Client: The target is a glutaredoxin domain-containing protein, and the site is its N-terminal helix together with a nearby loop. The binder is a nanobody.

Target sequence: MSEAMVLEHAEASGTDFLIYTGNFCGYCRALKNLLDRNELSYTEYNFDEHDGMRMAVVQVTGHRTVPVVFDLREEQPMFIGGFDETNRYLKKRS

Starting nanobody: EVQLVESGGGLVQPGRSLTLSCAASGFISSISVMGWYRQAPGKQRELVAAILGRYTLYADSVKGRFTISRDNAKNSIYLQMNSLRPEDTALYYCAAARKSSGIWDYWGQGTQVTVSS

Predicted starting complex, target first:
């Protein structure tokens, strides 16, 4: 159920990253700035605009806070974590 | 509607391999995600693998051992199961989701996989 939604989001995105955010989220803004500085495109879904989406993504990732970040550049949507994990991830991989 | 028919289950010794197949028929143009779930006796059904386009998703317990694939010309998905373990023993179900439904709309009847000495 929840896995089907994340794959549909990944397929529909057509971008380097898929991110899940929420209202009033400073780390979400920091994440967008980070991705922009690295010239990486992203598609955003805001949990506060979609009923039930938070719970579905938590079921897939175990990650209860925003942002939730997936790298879509490979064959699998790779769950990275939040802002701190993504920042470290981008320093290592590029 | 859509019908899903699994095949390829059986009894195998630990460490061996098995390939499951699932053929979809009916109104298949409505289908987006397909995948495999399994349920062992007394346990909850759990995701094994899912596929949509170039994207795949695997349960941690099967990563590196199982591979999902899809043949759109045959409207089929496959699960290659290598290095099988007794804990992989379960009834394996094929599932499919309609585009944008966010749920698994269709389920097969299941095929039994038993891994035992």

Consultant: All structures and binding effects here are computed, not measured. Numbering is sequential along each chain and follows no antibody scheme. Substitutions are always in the binder, and each variant is built on the running best, initially the starting design.

Client: W104 in CDR3 rests against target A4. What does W104F do?

Consultant: It is predicted to be neutral, so tryptophan stays. Phenylalanine also reaches target A4, which suggests that a smaller ring is enough to cover that methyl group.

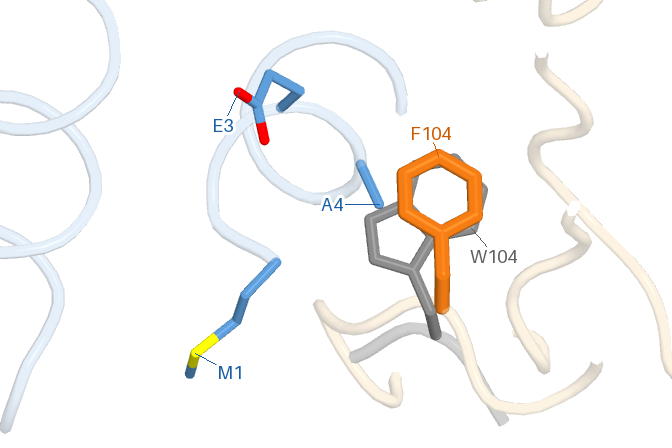
W104F near target M1, E3 and A4, with the old side chain gray, the new one orange and target residues blue. Each close-up shows one of several predicted models, with close polar atoms joined by dashes; the text follows the consensus of the predictions, so the two can differ.

Client: L52 in CDR2 lies against L7, E8 and E11 of the target helix. How about L52I?

Consultant: Predicted binding is essentially unchanged. Isoleucine meets the same residues, so moving the branch point of this hydrophobic side chain seems to matter little.

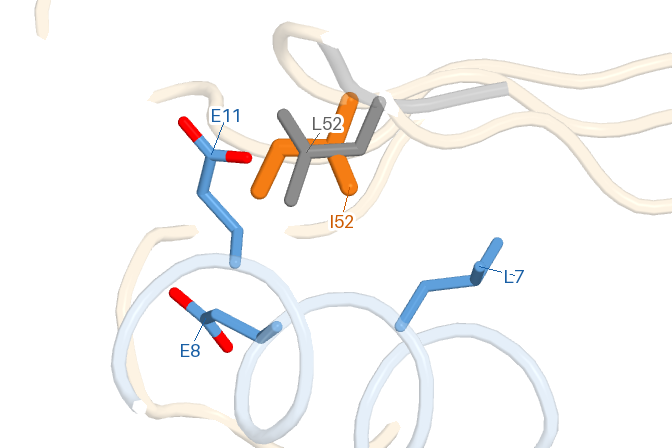
L52I beside target L7, E8 and E11.

Client: And L52N+R54L? R54, also in CDR2, hydrogen-bonds to the backbone of target L72 and E74.

Consultant: The calculation has no preference. N52 hydrogen-bonds to target E11 and the L7 backbone, and the binder's G53 backbone also bonds to E11. L54 leans on that glutamate but gives up arginine's bonds to the loop, so gains and losses may cancel.

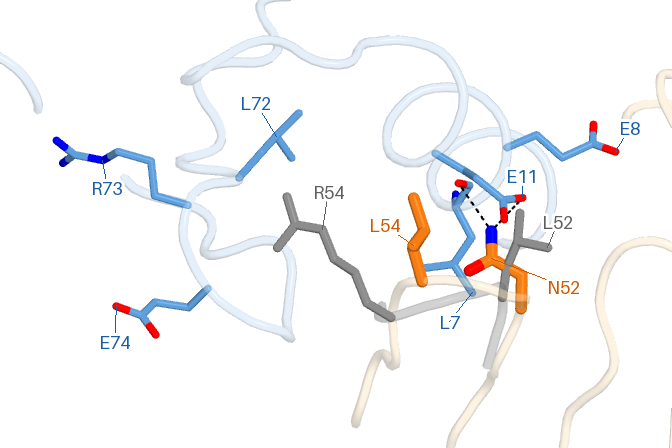
L52N+R54L with target L7, E8, E11 and L72 to E74.

Client: V33 in CDR1 nestles against target A4, L7 and E8. What happens with V33W?

Consultant: It is predicted to impair binding, and no reliable bound arrangement emerges. An indole is probably too bulky for a spot so close to the helix.

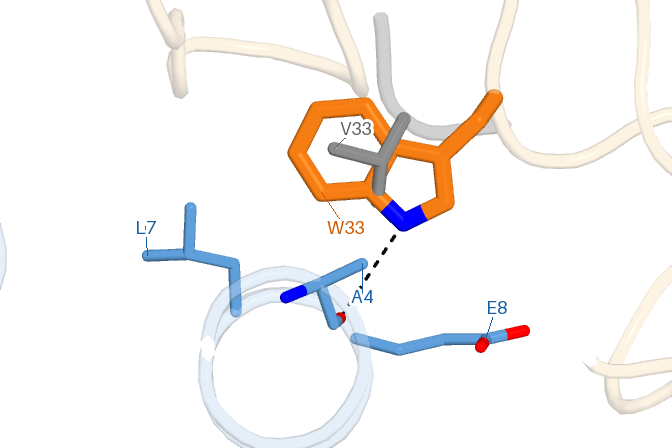
V33W with target A4, L7 and E8.

Client: R98 in CDR3 only grazes target E8. Does reversing its charge with R98E matter?

Consultant: The predicted effect is negligible. Glutamate stays just as peripheral, presumably too far out for its charge to count.

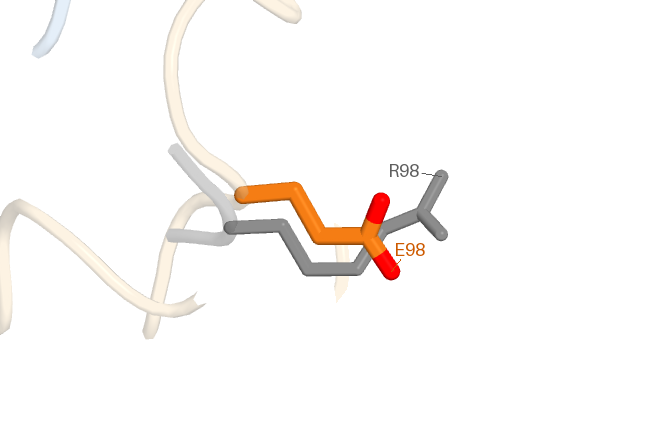
R98E, with no target residue near enough to draw.

Client: What about A50Y+L52H? A50 in CDR2 brushes target L7, while L52 sits on the helix.

Consultant: The pair is strongly disfavored by the calculation, and the binder's placement becomes uncertain. The two rings may crowd the helix, though neither can be blamed alone.

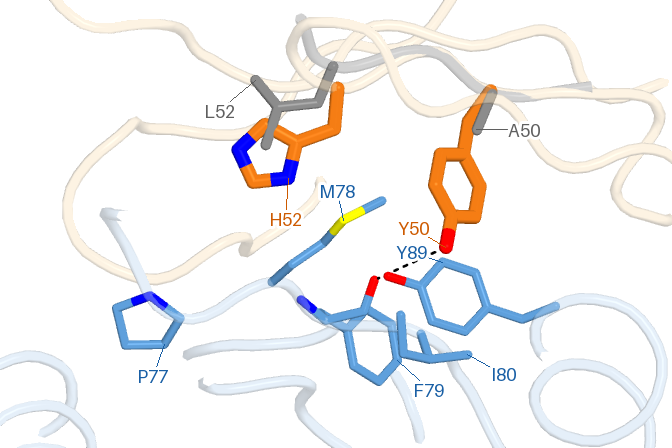
A50Y+L52H, binders overlaid, with target P77 to I80 and Y89.

Client: Y55 in CDR2 contacts target A10, E11, L72 and P77 and hydrogen-bonds to the L72 backbone. How does Y55W fare?

Consultant: It is predicted to be neutral. Tryptophan extends to target E75 and Q76 and trades the L72 bond for one to E11, while binder T56 bonds to target Q76. A wider footprint need not mean better predicted binding.

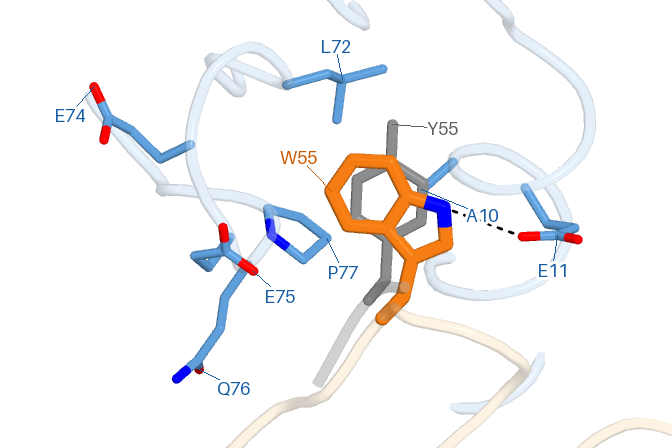
Y55W among target A10, E11, L72 and E74 to P77.

Client: Consider L52D+G53E+Y55R+W104F. G53 skims target E11, L52 and W104 lie on the helix, and Y55 bridges helix and loop.

Consultant: The predicted effect is strongly negative, with no dependable model of the complex. Acids near target E8 and E11 could be repelled, or the bridging ring could be missed. The starting design remains the running best.

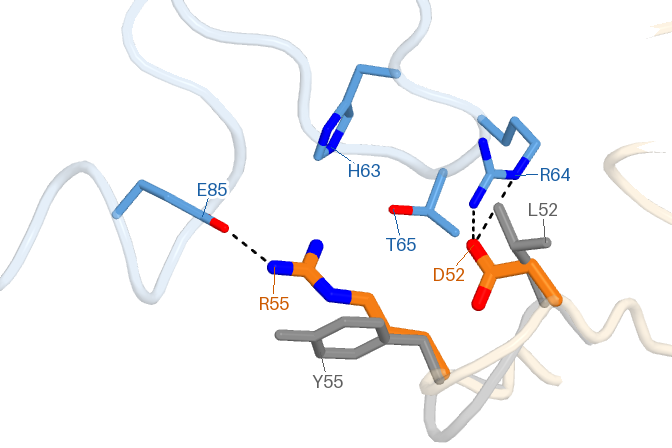
Y55R and L52D, binders overlaid, with target H63, R64, T65 and E85.

Client: L52G removes the side chain that meets target L7, E8 and E11. What follows?

Consultant: It is predicted to improve binding and becomes the running best. Glycine itself hardly touches the target, but the backbones of binder G53, R54 and Y55 all gain hydrogen bonds to target E11. Losing the side chain probably lets CDR2 settle around that carboxylate.

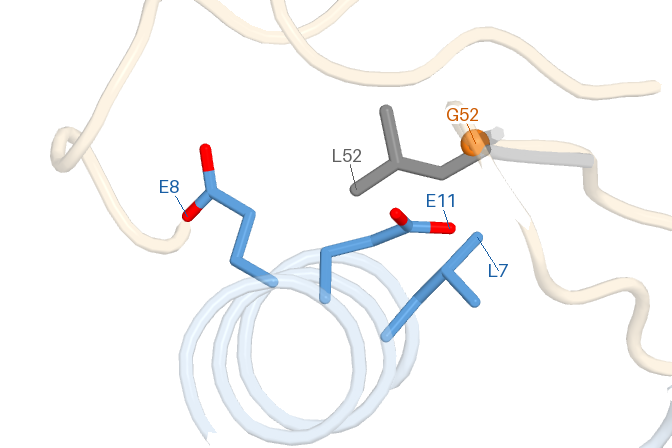
L52G facing target L7, E8 and E11.

Client: On that background, binder T56 makes a backbone-to-backbone hydrogen bond with target E75, and L57 contacts target L7 and P77. What of T56P+L57Y?

Consultant: The pair is predicted to be deleterious. Proline, which has no amide hydrogen, loses the E75 bond, and Y57 meets target L7 and Q76. Despite new contacts elsewhere, binder Y55 loses its hold on target A10 and its bond to E11, suggesting that CDR2 shifts.

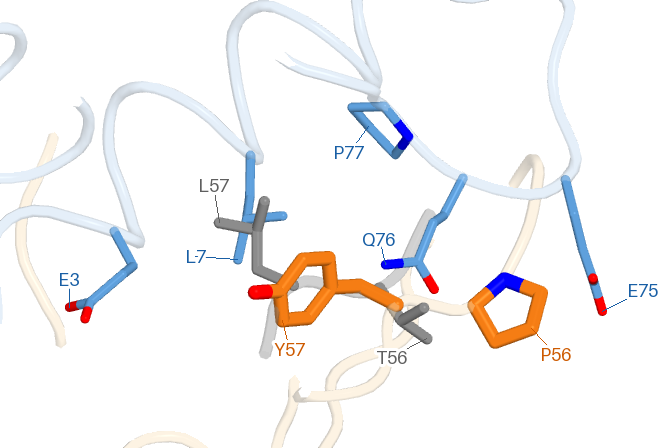
T56P+L57Y with target E3, L7 and E75 to P77.

Client: How about S32D+A97G+S100D+W104Y? S32 in CDR1 and the S100 backbone in CDR3 hydrogen-bond to target E8. W104 covers target A4, which A97 just reaches.

Consultant: The calculation disfavors this variant. D32 puts a negative charge beside target E8, D100 loses the backbone bond, and G97 has no stable contact, although Y104 still covers A4. Binder R54 also loses its bond to target L72. The lost hydrogen bonds are a plausible cause.

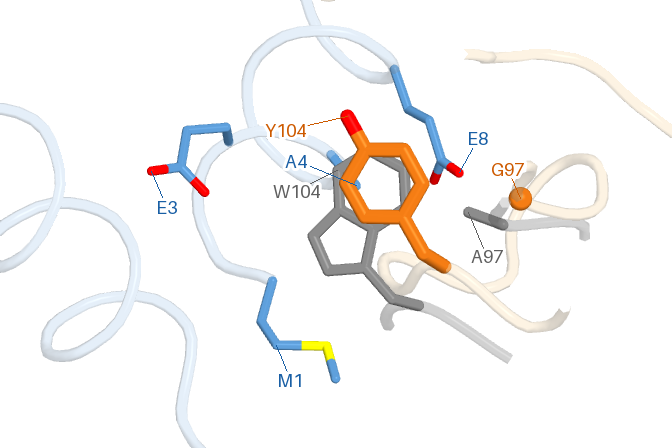
W104Y and A97G with target M1, E3, A4 and E8.

Client: And I51L+Y55F+G102D+I103N? Y55 bonds to the target's L72 backbone, and the G102 backbone to target E8. I51 lightly touches target L7, as I103 does M1 and A4.

Consultant: Together they are predicted to impair binding. F55 keeps its packing but, lacking the hydroxyl, loses the L72 bond. D102 and N103 bond to target S2, binder S101 takes over the E8 bond, and binder V33 leaves target A4. The missing hydroxyl or a rearranged CDR3 could be responsible.

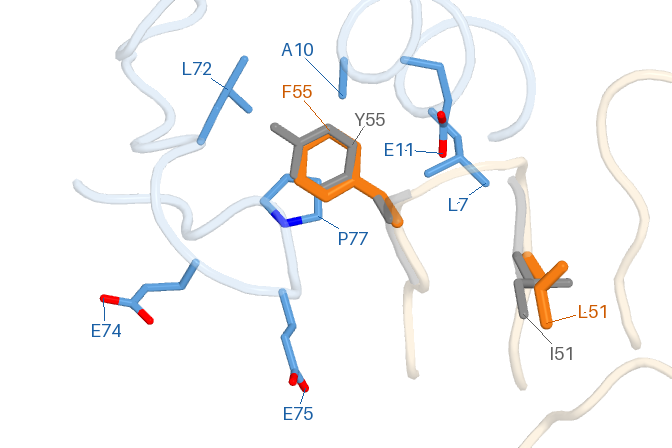
Y55F and I51L with target L7, A10, E11, L72 and P77.

Client: G52 is only marginally in touch with target L7 and E11, and I103 with target M1 and A4. What does G52D+I103L do?

Consultant: It is predicted to be highly deleterious, leaving no trustworthy binding geometry. I suspect the aspartate, which would add bulk and like charge near target E11, but it is not tested alone.

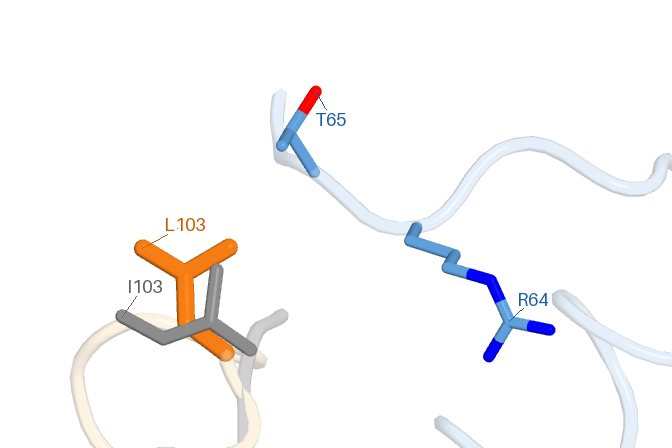
I103L, binders overlaid, with target R64 and T65.

Client: What about G52R+Y58G+S101L+I103V? Y58 in CDR2 rests on target Q76, S101 grazes target E8, and the other two make little contact.

Consultant: Binding is predicted to be greatly impaired, and the complex is too uncertain to read contacts from. Arginine might not fit at position 52 despite its complementary charge, and removing the Y58 ring may also cost.

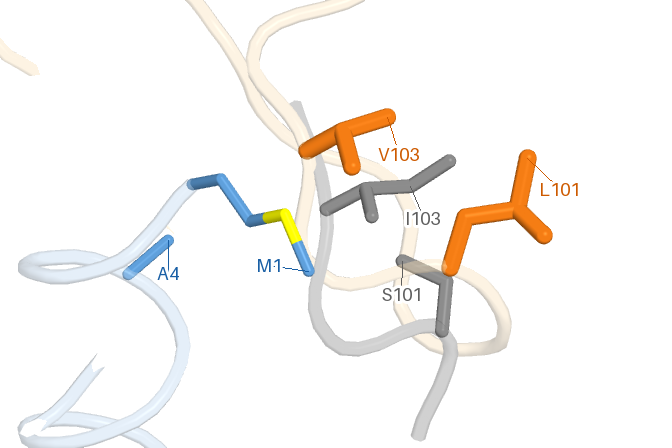
I103V and S101L with target M1 and A4.

Client: Take S32D+G53D+S100D+W104F. S32 and S100 bond to target E8, the G53 backbone bonds to target E11, and W104 sits on target A4.

Consultant: The predicted effect is positive, making this the running best. D53 and D100 keep the backbone bonds, while F104 and the binder's framework Y37 gain packing against target M1. That may help, but D32 and D53 sit near like charges, so the contacts do not fully explain the gain.

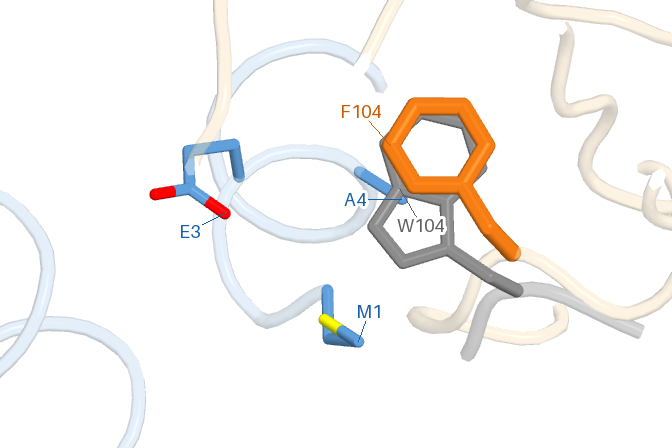
W104F beside target M1, E3 and A4.

Client: I103 still only brushes target M1 and A4. Does I103S change anything?

Consultant: It is predicted to be neutral, and isoleucine stays. Serine makes the same faint contacts, so this side chain seems to contribute little.

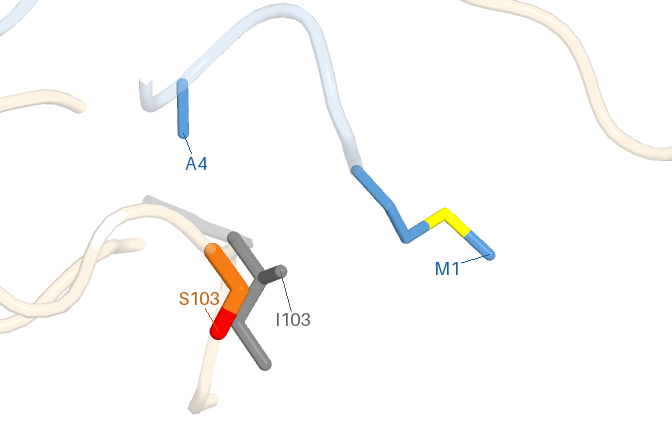
I103S near target M1 and A4.

Client: And A50I+T56H? A50 is at the edge of target L7, and T56 pairs its backbone with that of target E75.

Consultant: The calculation strongly disfavors it and finds no convincing way to seat the binder. Both variants that enlarge A50 fare badly, hinting at limited room, though each carries another substitution.

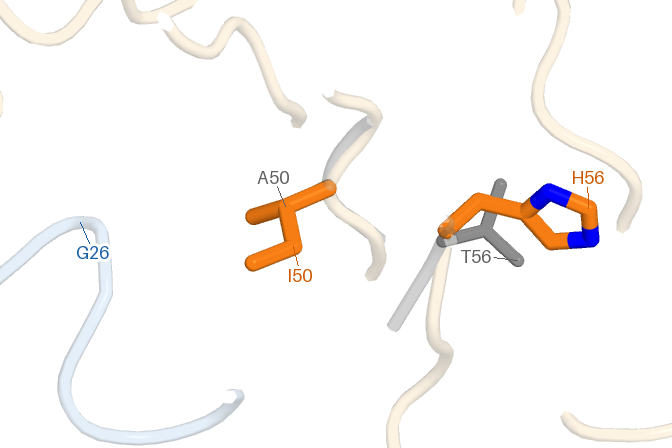
A50I+T56H, binders overlaid, with target G26.

Client: D100S+F104W restores two starting residues. The D100 backbone bonds to target E8, and F104 contacts target M1 and A4. What is the result?

Consultant: The pair is favored by the calculation and is carried forward. S100 keeps the E8 bond, while W104 keeps the packing and adds a hydrogen bond to the target's M1 backbone. The indole NH, less negative charge near E8, or both may account for it.

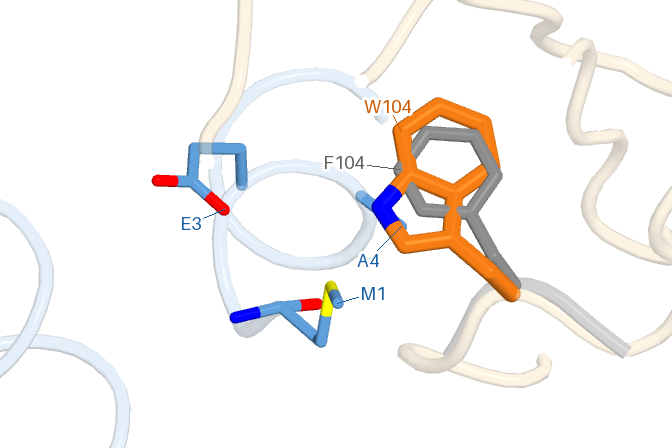
F104W with target M1, E3 and A4.

Client: Which design is best overall?

Consultant: That one, which amounts to the start with S32D+L52G+G53D. Its predicted binding is far better than the starting design's, and its interface is modelled with confidence.

Final sequence: EVQLVESGGGLVQPGRSLTLSCAASGFISSIDVMGWYRQAPGKQRELVAAIGDRYTLYADSVKGRFTISRDNAKNSIYLQMNSLRPEDTALYYCAAARKSSGIWDYWGQGTQVTVSS

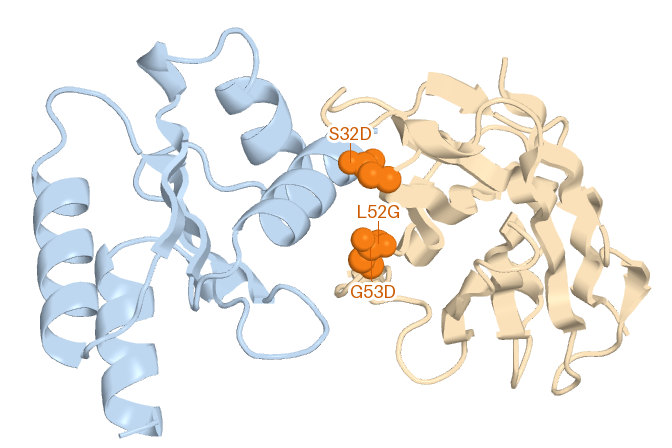
The final complex, with the target pale blue, the binder pale orange and side chains that differ from the start as orange spheres.

Client: So what does this target want from a binder?

Consultant: The predictions favor meeting the helix's glutamates with backbone hydrogen bonds: binder positions 53 to 55 hold target E11, while S100 and G102 hold target E8. Glycine at 52 appears to make room for the grip on E11, and it is the only substitution predicted to help on its own. D32 and D53 are accommodated, but neither has a demonstrated benefit by itself.

Toward the target loop, they favor tyrosine or tryptophan at binder position 55, the T56 backbone paired with target E75, and L57 and Y58 against target P77 and Q76. Along the helix, compact V33 covers target L7, framework Y37 and L47 meet target E3, and an aromatic at 104, tryptophan in the best design, covers target M1 and A4.

They disfavor tryptophan at 33. On the weaker evidence of combined substitutions, they also argue against larger residues at 50, charged residues or histidine at 52, and proline or histidine at 56.